# Designing an antibody against a DUF961 protein

The target is a DUF961 domain-containing protein from Eubacteriales.

Target sequence: MSKLVGFRRFTSKKNGKDYCVAEVVTPFNQRELNAGAVGSKTEQVFMPENQYDLLKTSDIGKELQFDYELSGGRAYLVNVTVK

Starting Fv, with heavy chain (HC) and light chain (LC) each numbered sequentially: VH: EVQLVESGGGLVQPGGSLRLSCAASGFTSYNSITNWVRQAPGKGLEWVGEIAIYGPDETTHYAESVKGRFTISRDDSKNSLYLQMNSLKTEDTAVYYCARLYFIYDSSSGRYRRQFPWGQGTTVTVSS VL: DIVMTQTPLSLSVTPGQPASISCKSSQSLLWSKGKTYLNWVLQKPGQSPQRLIYEASKRYSGVPDRFSGSGSGTDFTLKISRVEAEDVGVYYCMQTFGQYTFGQGTKLEIK

Here is the predicted structure of the unmutated complex.
Amino acid sequence: MSKLVGFRRFTSKKNGKDYCVAEVVTPFNQRELNAGAVGSKTEQVFMPENQYDLLKTSDIGKELQFDYELSGGRAYLVNVTVK
Amino acid sequence: EVQLVESGGGLVQPGGSLRLSCAASGFTSYNSITNWVRQAPGKGLEWVGEIAIYGPDETTHYAESVKGRFTISRDDSKNSLYLQMNSLKTEDTAVYYCARLYFIYDSSSGRYRRQFPWGQGTTVTVSS
Amino acid sequence: DIVMTQTPLSLSVTPGQPASISCKSSQSLLWSKGKTYLNWVLQKPGQSPQRLIYEASKRYSGVPDRFSGSGSGTDFTLKISRVEAEDVGVYYCMQTFGQYTFGQGTKLEIK
């Protein structure tokens, strides 16, 4: 369960392309808590290209749903929904 | 639904190179995982490799049988992915398919639907 | 690599009768987030593969409801409640939990 706390557009100097990043707060999982984590972690999530306009100022504080696909032992973000 | 069309197959001698294309009709910019899968004559399906695209980044992975010889890349300006095949061997002879996993919103169900179209394939023959 | 074993490798069915295909994986396809990464794919004669089932039991849009998938962990089944002539082809189970691997295929023919 990840809560949106900010988002921004930027142009990557690496390839000159435009991107959108969501800043989210996510609870530590049980392994991280067992290893001594306290509070919540922050994460940056690159938005899908077709969803650069999804997030609005009024969405700050709302939960985001992330849809992942496992492929080859790796989790890939394939869609974002604002709850 | 996205339609995928492979092209670039042909006859090549062992040790040669070919570049296959996977062109998507009208849709290129979704987070997606595109796979190359091949089928040797009279045989089953064999995964070759993948490219996963999200944000500014992409990751690629390859079957051990092609690692170091095959490279997957993308060209967003042409709505295309490529499979560069170098140092081809007779055992690389196959029909090559691209298959793409992505999600779209389905207003009738109120949910995102998983899509996994396959292209029609392009034939590579590696022979003296 | 995760080995996928299909049985039977060929199947001849009278039209209107049911068909059942088994697929076993060498390790569990259940992800810690609760999804099971077993898929079924059909390759009709002379055609490219087409998607049928994902997450062991979920039909893709446009797949007739006579196709049903079941199973969890390592044992999976594809059933066709009433086989039609258009169902002829080779059925593959495919896992996407790890590097993709396919079963050997099951050729379905009409008797």
């Amino acid at each position: 369960m990840s809560k949106l706390v900010g988002f921004r557009r930027f142009t990557s100097k690496k390839n000159g392309k435009d991107y959108c990043v969501a800043e989210v707060v996510t609870p530590f999982n049980q392994r991280e808590l067992n290893a001594g984590a306290v509070g919540s972690k922050t994460e940056q999530v690159f938005m899908p290209e077709n969803q650069y306009d999804l997030l609005k100022t009024s969405d700050i504080g709302k939960e985001l749903q992330f849809d992942y696909e496992l492929s080859g032992g790796r989790a890939y973000l394939v869609n974002v929904t604002v709850k | 639904e996205v339609q995928l069309v492979e092209s670039g197959g042909g006859l090549v001698q062992p040790g040669g190179s070919l570049r296959l294309s996977c062109a998507a009709s009208g849709f290129t910019s979704y987070n997606s995982i595109t796979n190359w899968v091949r089928q040797a004559p009279g045989k089953g399906l064999e995964w070759v490799g993948e490219i996963a695209i999200y944000g500014p980044d992409e990751t690629t992975h390859y079957a051990e049988s092609v690692k170091g010889r095959f490279t997957i890349s993308r060209d967003d300006s042409k709505n295309s992915l490529y499979l560069q095949m170098n140092s081809l061997k007779t055992e690389d002879t196959a029909v090559y398919y691209c298959a793409r996993l992505y999600f779209i919103y389905d207003s009738s169900s109120g949910r995102y639907r998983r899509q996994f179209p396959w292209g029609q394939g392009t034939t590579v023959t590696v022979s003296s | 690599d995760i080995v996928m074993t299909q049985t039977p490798l060929s199947l001849s069915v009278t039209p209107g009768q049911p068909a059942s295909i088994s697929c076993k994986s060498s390790q569990s396809l259940l992800w810690s987030k609760g999804k099971t990464y077993l898929n079924w794919v059909l390759q009709k004669p002379g055609q490219s593969p087409q998607r049928l089932i994902y997450e062991a039991s979920k039909r893709y849009s446009g797949v007739p409801d006579r196709f049903s998938g079941s199973g969890s962990g390592t044992d999976f089944t594809l059933k066709i409640s009433r086989v039609e002539a258009e169902d002829v082809g080779v059925y593959y189970c495919m896992q996407t939990f790890g590097q993709y691997t396919f079963g050997q295929g099951t050729k379905l023919e009409i008797k």

All complexes here are modeled, and all binding outcomes are predictions rather than measurements.

## The L70 strand and CDR-H1

Step 1 combines HC Y105->R, LC Y37->L and LC F97->Y, and the predicted binding verdict is neutral. In CDR-H3, the arginine newly reaches target Q51 and N79. In CDR-L1, the leucine touches target L70 but lacks the hydroxyl to bond with its backbone, while CDR-L3 position 97 keeps its contacts. Gain and loss may cancel. The starting design remains the reference, the design each step builds on.

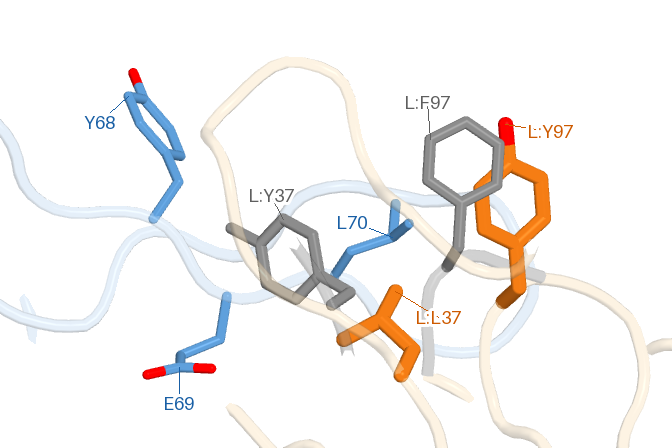
LC F97->Y and Y37->L beside target Y68, E69 and L70, with old side chains gray, new ones orange and target residues blue. Only one of the repeated predictions is pictured each time, with dashes for its possible hydrogen bonds; the description keeps to bonds found in a majority of the models.

In step 2, HC N31->D pushes predicted binding upward. This CDR-H1 residue leaves target P48 and V78 and only grazes E49, which does not explain the gain. The benefit may come from a shifted pose, in which HC T59 hydrogen-bonds to target Y76 and HC L101 meets target V78. This variant becomes the reference.

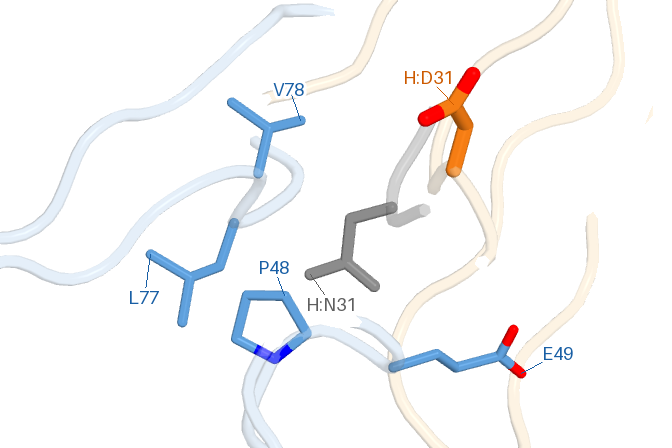
HC N31->D beside target P48, E49, L77 and V78.

Step 3, HC G55->E with LC Y37->I, gives a binder predicted to be far looser than the reference. The CDR-H2 glycine sits near target Y19 and F46, and the tyrosine engages target Y68, E69 and L70. The variant cannot be placed reliably, so its contacts offer no explanation.

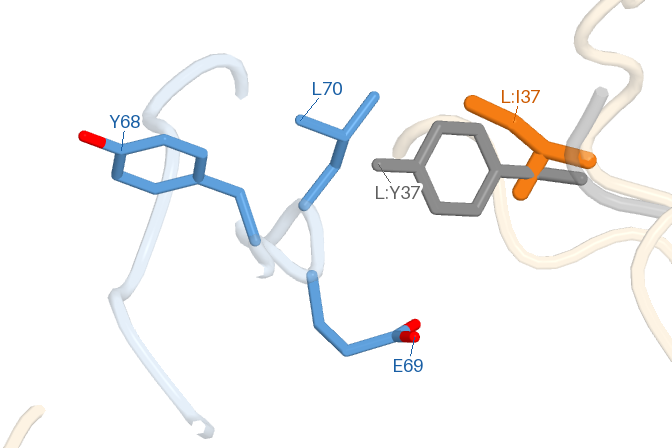
LC Y37->I, overlaid on the reference pose, beside target Y68, E69 and L70.

In step 4, HC F103->M, LC Y37->E and LC F97->W reduce predicted binding. The pose moves, and the CDR-H3 methionine keeps target V78 but loses N50 and N79. The glutamate lies near target E69, where like charges probably repel. The tryptophan retains target L70 and adds a backbone hydrogen bond to G73.

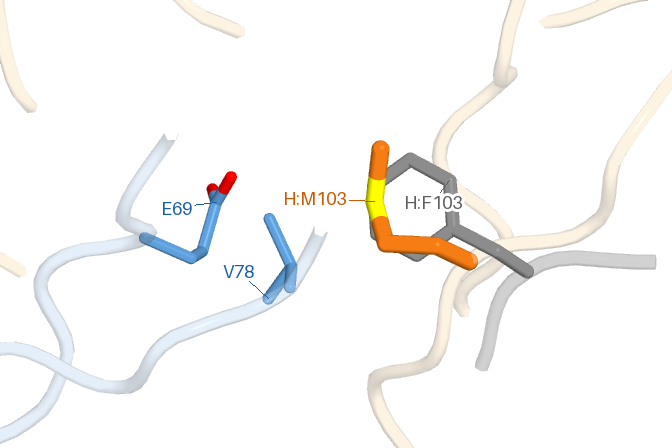
HC F103->M near target E69 and V78, with the old binder overlaid on the new pose.

## Charged sites: E49, R74 and E69

Looking at step 5, HC Y30->S with HC S32->M, the predicted verdict is favorable. Where the tyrosine merely brushes target E49 and N50, the small serine hydrogen-bonds to E49 through both backbone and side chain. HC position 32 has no lasting target contact before or after, though an indirect effect is possible. The pose shifts, and HC E50 forms a salt bridge with target R74. Both edits join the reference.

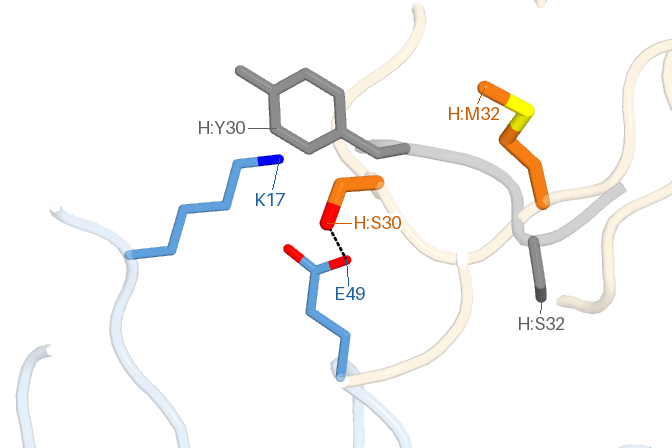
HC Y30->S and S32->M near target K17 and E49, with the old binder overlaid on the new pose.

In step 6, HC E50->Q, HC Y105->K and LC T96->S push predicted binding downward. Neutral glutamine cannot keep the CDR-H2 salt bridge to target R74, and framework residue HC H61 also lets go of that arginine. The serine loses a backbone hydrogen bond to target G72, and the lysine finds no steady partner. Any of these may contribute.

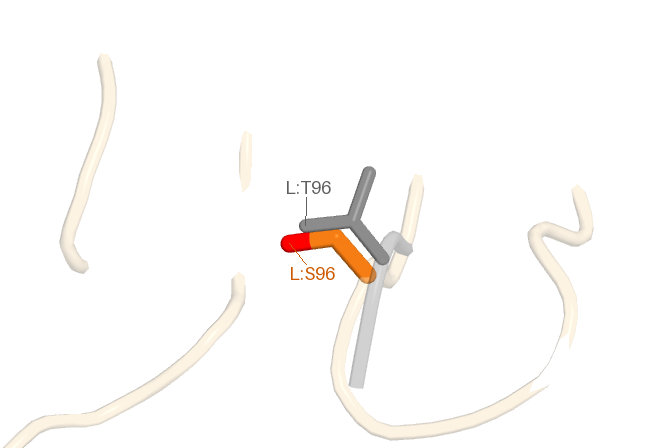
LC T96->S, with no target residue near enough to draw.

Step 7 brings HC Y112->N, LC Y37->R and LC Y100->Q, and the binder is predicted to be looser than the reference. In CDR-H3, HC Y112 spans target D67, E69, V78 and N79, whereas asparagine reaches only N79. The glutamine drops a hydrogen bond to target S71. The new arginine pairs with target E69, but the pose shifts and the salt bridge to target R74 disappears.

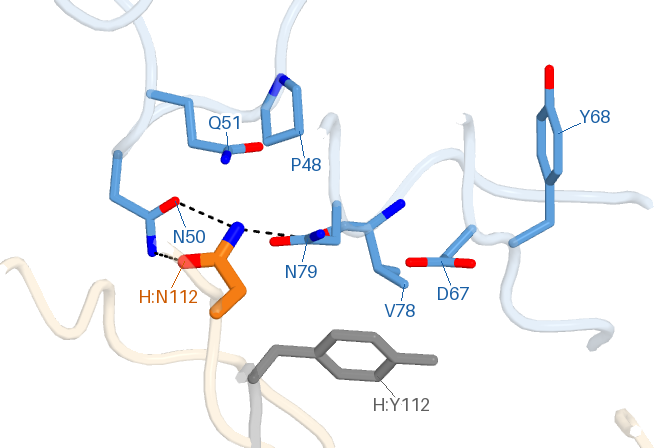
HC Y112->N with nearby target residues including D67, V78 and N79.

## The hydrophobic patch around F46, Y76 and V78

In step 8, HC D31->Y and HC P56->H sharply reduce predicted binding. The aspartate's hydrogen bond to the target E49 backbone goes, as do bonds from HC S29 and S30 to that residue. The tyrosine only skims target L77, while the histidine keeps target F46 and adds Y19. Disruption around E49 is a plausible cause.

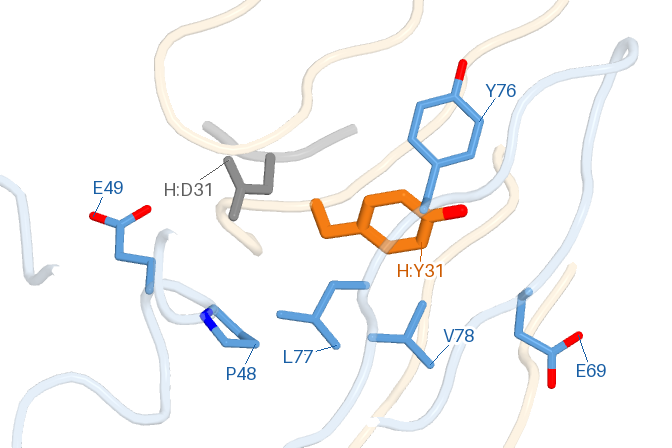
HC D31->Y with nearby target residues including P48, E49 and L77.

For step 9, HC Y54->F, HC G55->Q and LC K33->N, the predicted verdict is favorable. The CDR-H2 phenylalanine keeps target Y76 and adds V78, a nonpolar surface that may suit a ring without a hydroxyl. The glutamine rests against target E49, and the asparagine trades packing against target Y68 for a hydrogen bond to its backbone. Their effects cannot be separated, and all three enter the reference.

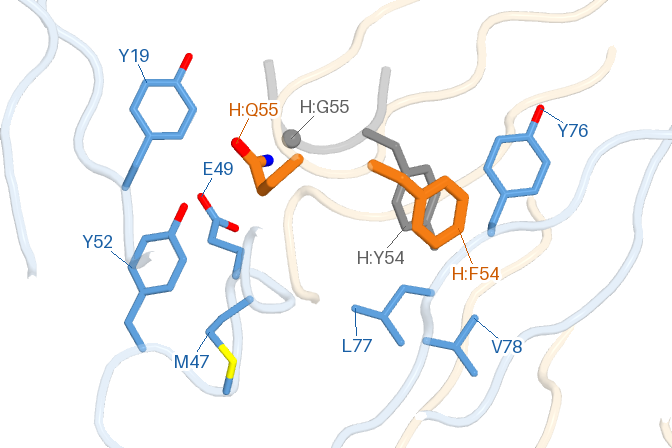
HC Y54->F and G55->Q with nearby target residues including Y19, E49, Y76 and V78.

In step 10, HC F54->Y and LC Y37->L push predicted binding far downward. The restored tyrosine contacts target L77 instead of V78, and the leucine loses hydrogen bonds to target E69 and L70. The same leucine is tolerated in step 1, which hints at a role for HC position 54, although the accompanying residues differ.

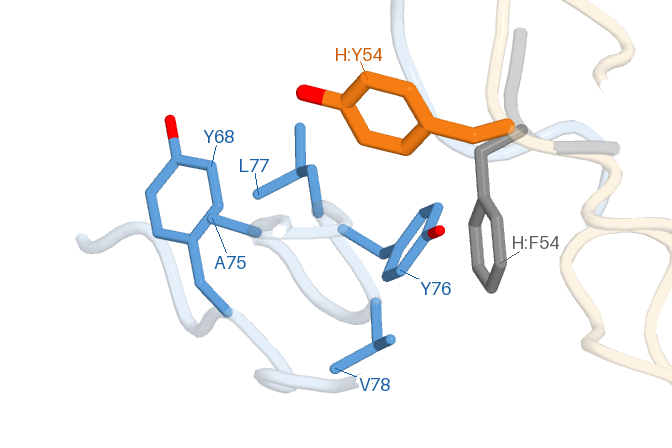
HC F54->Y with nearby target residues including Y76, L77 and V78.

Step 11, HC F54->H with LC N33->Q, yields a binder expected to be looser than the reference. The more polar histidine holds target Y76 but loses V78, again suggesting a preference for a nonpolar ring. Glutamine, one carbon longer than asparagine, misses the bond to the target Y68 backbone.

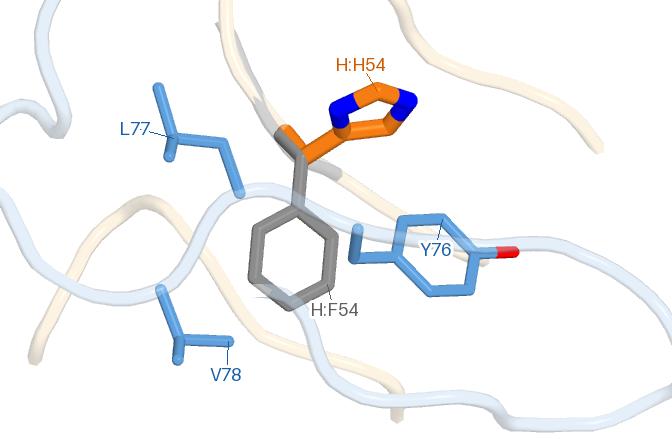
HC F54->H beside target Y76, L77 and V78.

## Light-chain aromatics at L70

In step 12, LC Y37->L and LC F97->N reduce predicted binding. The leucine again forfeits hydrogen bonds to target E69 and L70. The asparagine preserves the backbone bond to target G73 but loses the ring's packing against L70. LC W31 also slips off target Y68 and E69.

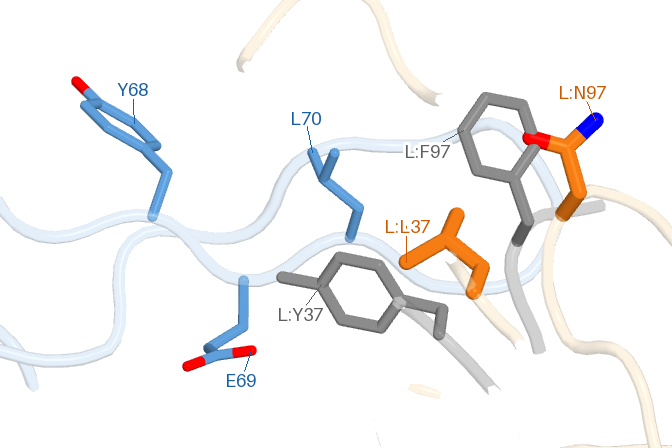
LC F97->N and Y37->L beside target Y68, E69 and L70.

Looking at step 13, HC S29->F, LC Y37->V and LC F97->Y, the predicted verdict is unfavorable. The bulky CDR-H1 phenylalanine loses target N50, and valine cannot supply the hydrogen bonds of LC Y37. LC position 97 keeps its contacts, so the other edits are the likelier causes.

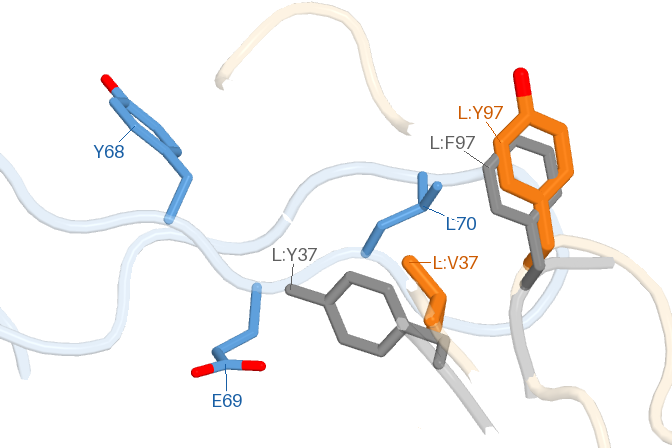
LC F97->Y and Y37->V beside target Y68, E69 and L70.

## The CDR-H2 tip and neighboring loops

In step 14, HC I33->P and HC P56->L push predicted binding downward. The new proline keeps target Y76 and adds S71, but the leucine leaves target Y19 and F46 for Y76. The pose shifts, and HC S30 loses its bonds to target E49. Adding one proline and removing another may reshape both loops.

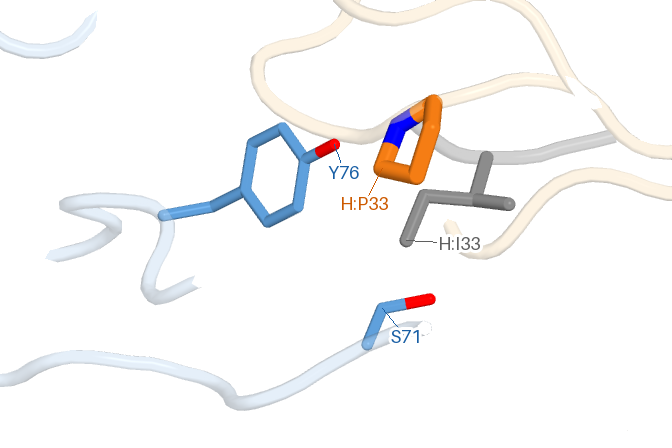
HC I33->P beside target S71 and Y76.

In step 15, HC P56->I and HC Y112->R reduce predicted binding. Isoleucine retains target Y19 and F46. Arginine hydrogen-bonds to target V78 and N79 but gives up D67 and E69, and HC F54 loses target V78. The new bonds apparently do not make up for the lost contacts.

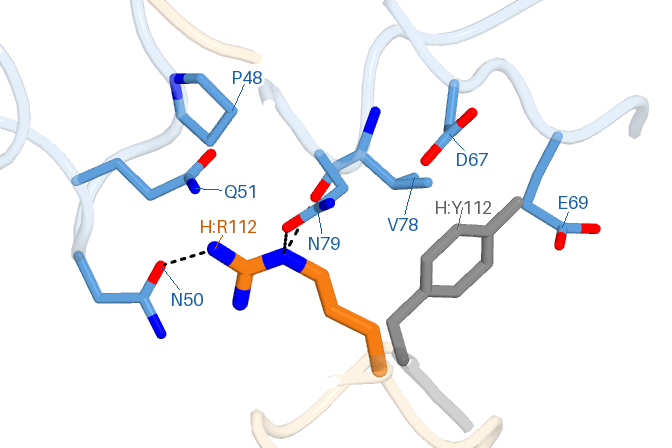
HC Y112->R with nearby target residues including D67, E69, V78 and N79.

## The whole interface

The best design is the step 9 reference, carrying HC Y30->S, N31->D, S32->M, Y54->F and G55->Q, plus LC K33->N. Its interface is confidently modeled, and its predicted binding is far better than that of the start.

Its sequence: VH: EVQLVESGGGLVQPGGSLRLSCAASGFTSSDMITNWVRQAPGKGLEWVGEIAIFQPDETTHYAESVKGRFTISRDDSKNSLYLQMNSLKTEDTAVYYCARLYFIYDSSSGRYRRQFPWGQGTTVTVSS VL: DIVMTQTPLSLSVTPGQPASISCKSSQSLLWSNGKTYLNWVLQKPGQSPQRLIYEASKRYSGVPDRFSGSGSGTDFTLKISRVEAEDVGVYYCMQTFGQYTFGQGTKLEIK

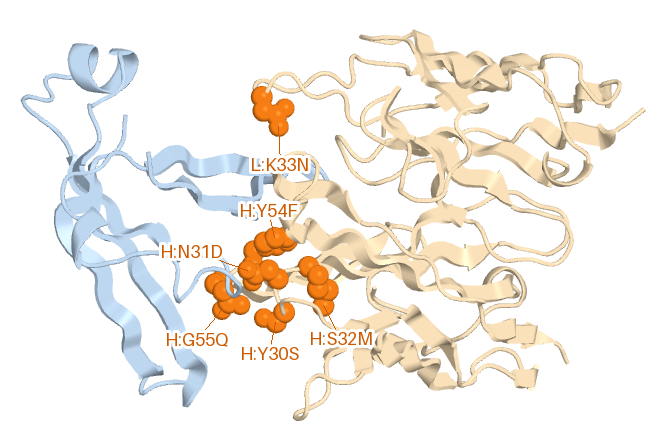
The whole complex, with the target pale blue, the binder pale orange and side chains that differ from the start as orange spheres.

The predictions favor small hydrogen-bonding residues, HC S30 and D31, beside target E49, and an acidic HC E50 with HC H61 at target R74. Nonpolar HC F54 suits target Y76 and V78, while HC P56 fits against target Y19 and F46. Along the strand around target E69 and L70, they favor hydrogen-bonding tyrosines at HC 112 and LC 37, an aromatic ring at LC 97 and a short amide at LC 33.

Most edits come in groups, so these preferences are inferences. With that caution, the predictions argue against bulky rings at HC 29 to 31, polar rings at HC 54, removing the charge of HC E50, replacing HC P56 or Y112, and placing an acid at LC 37 beside target E69.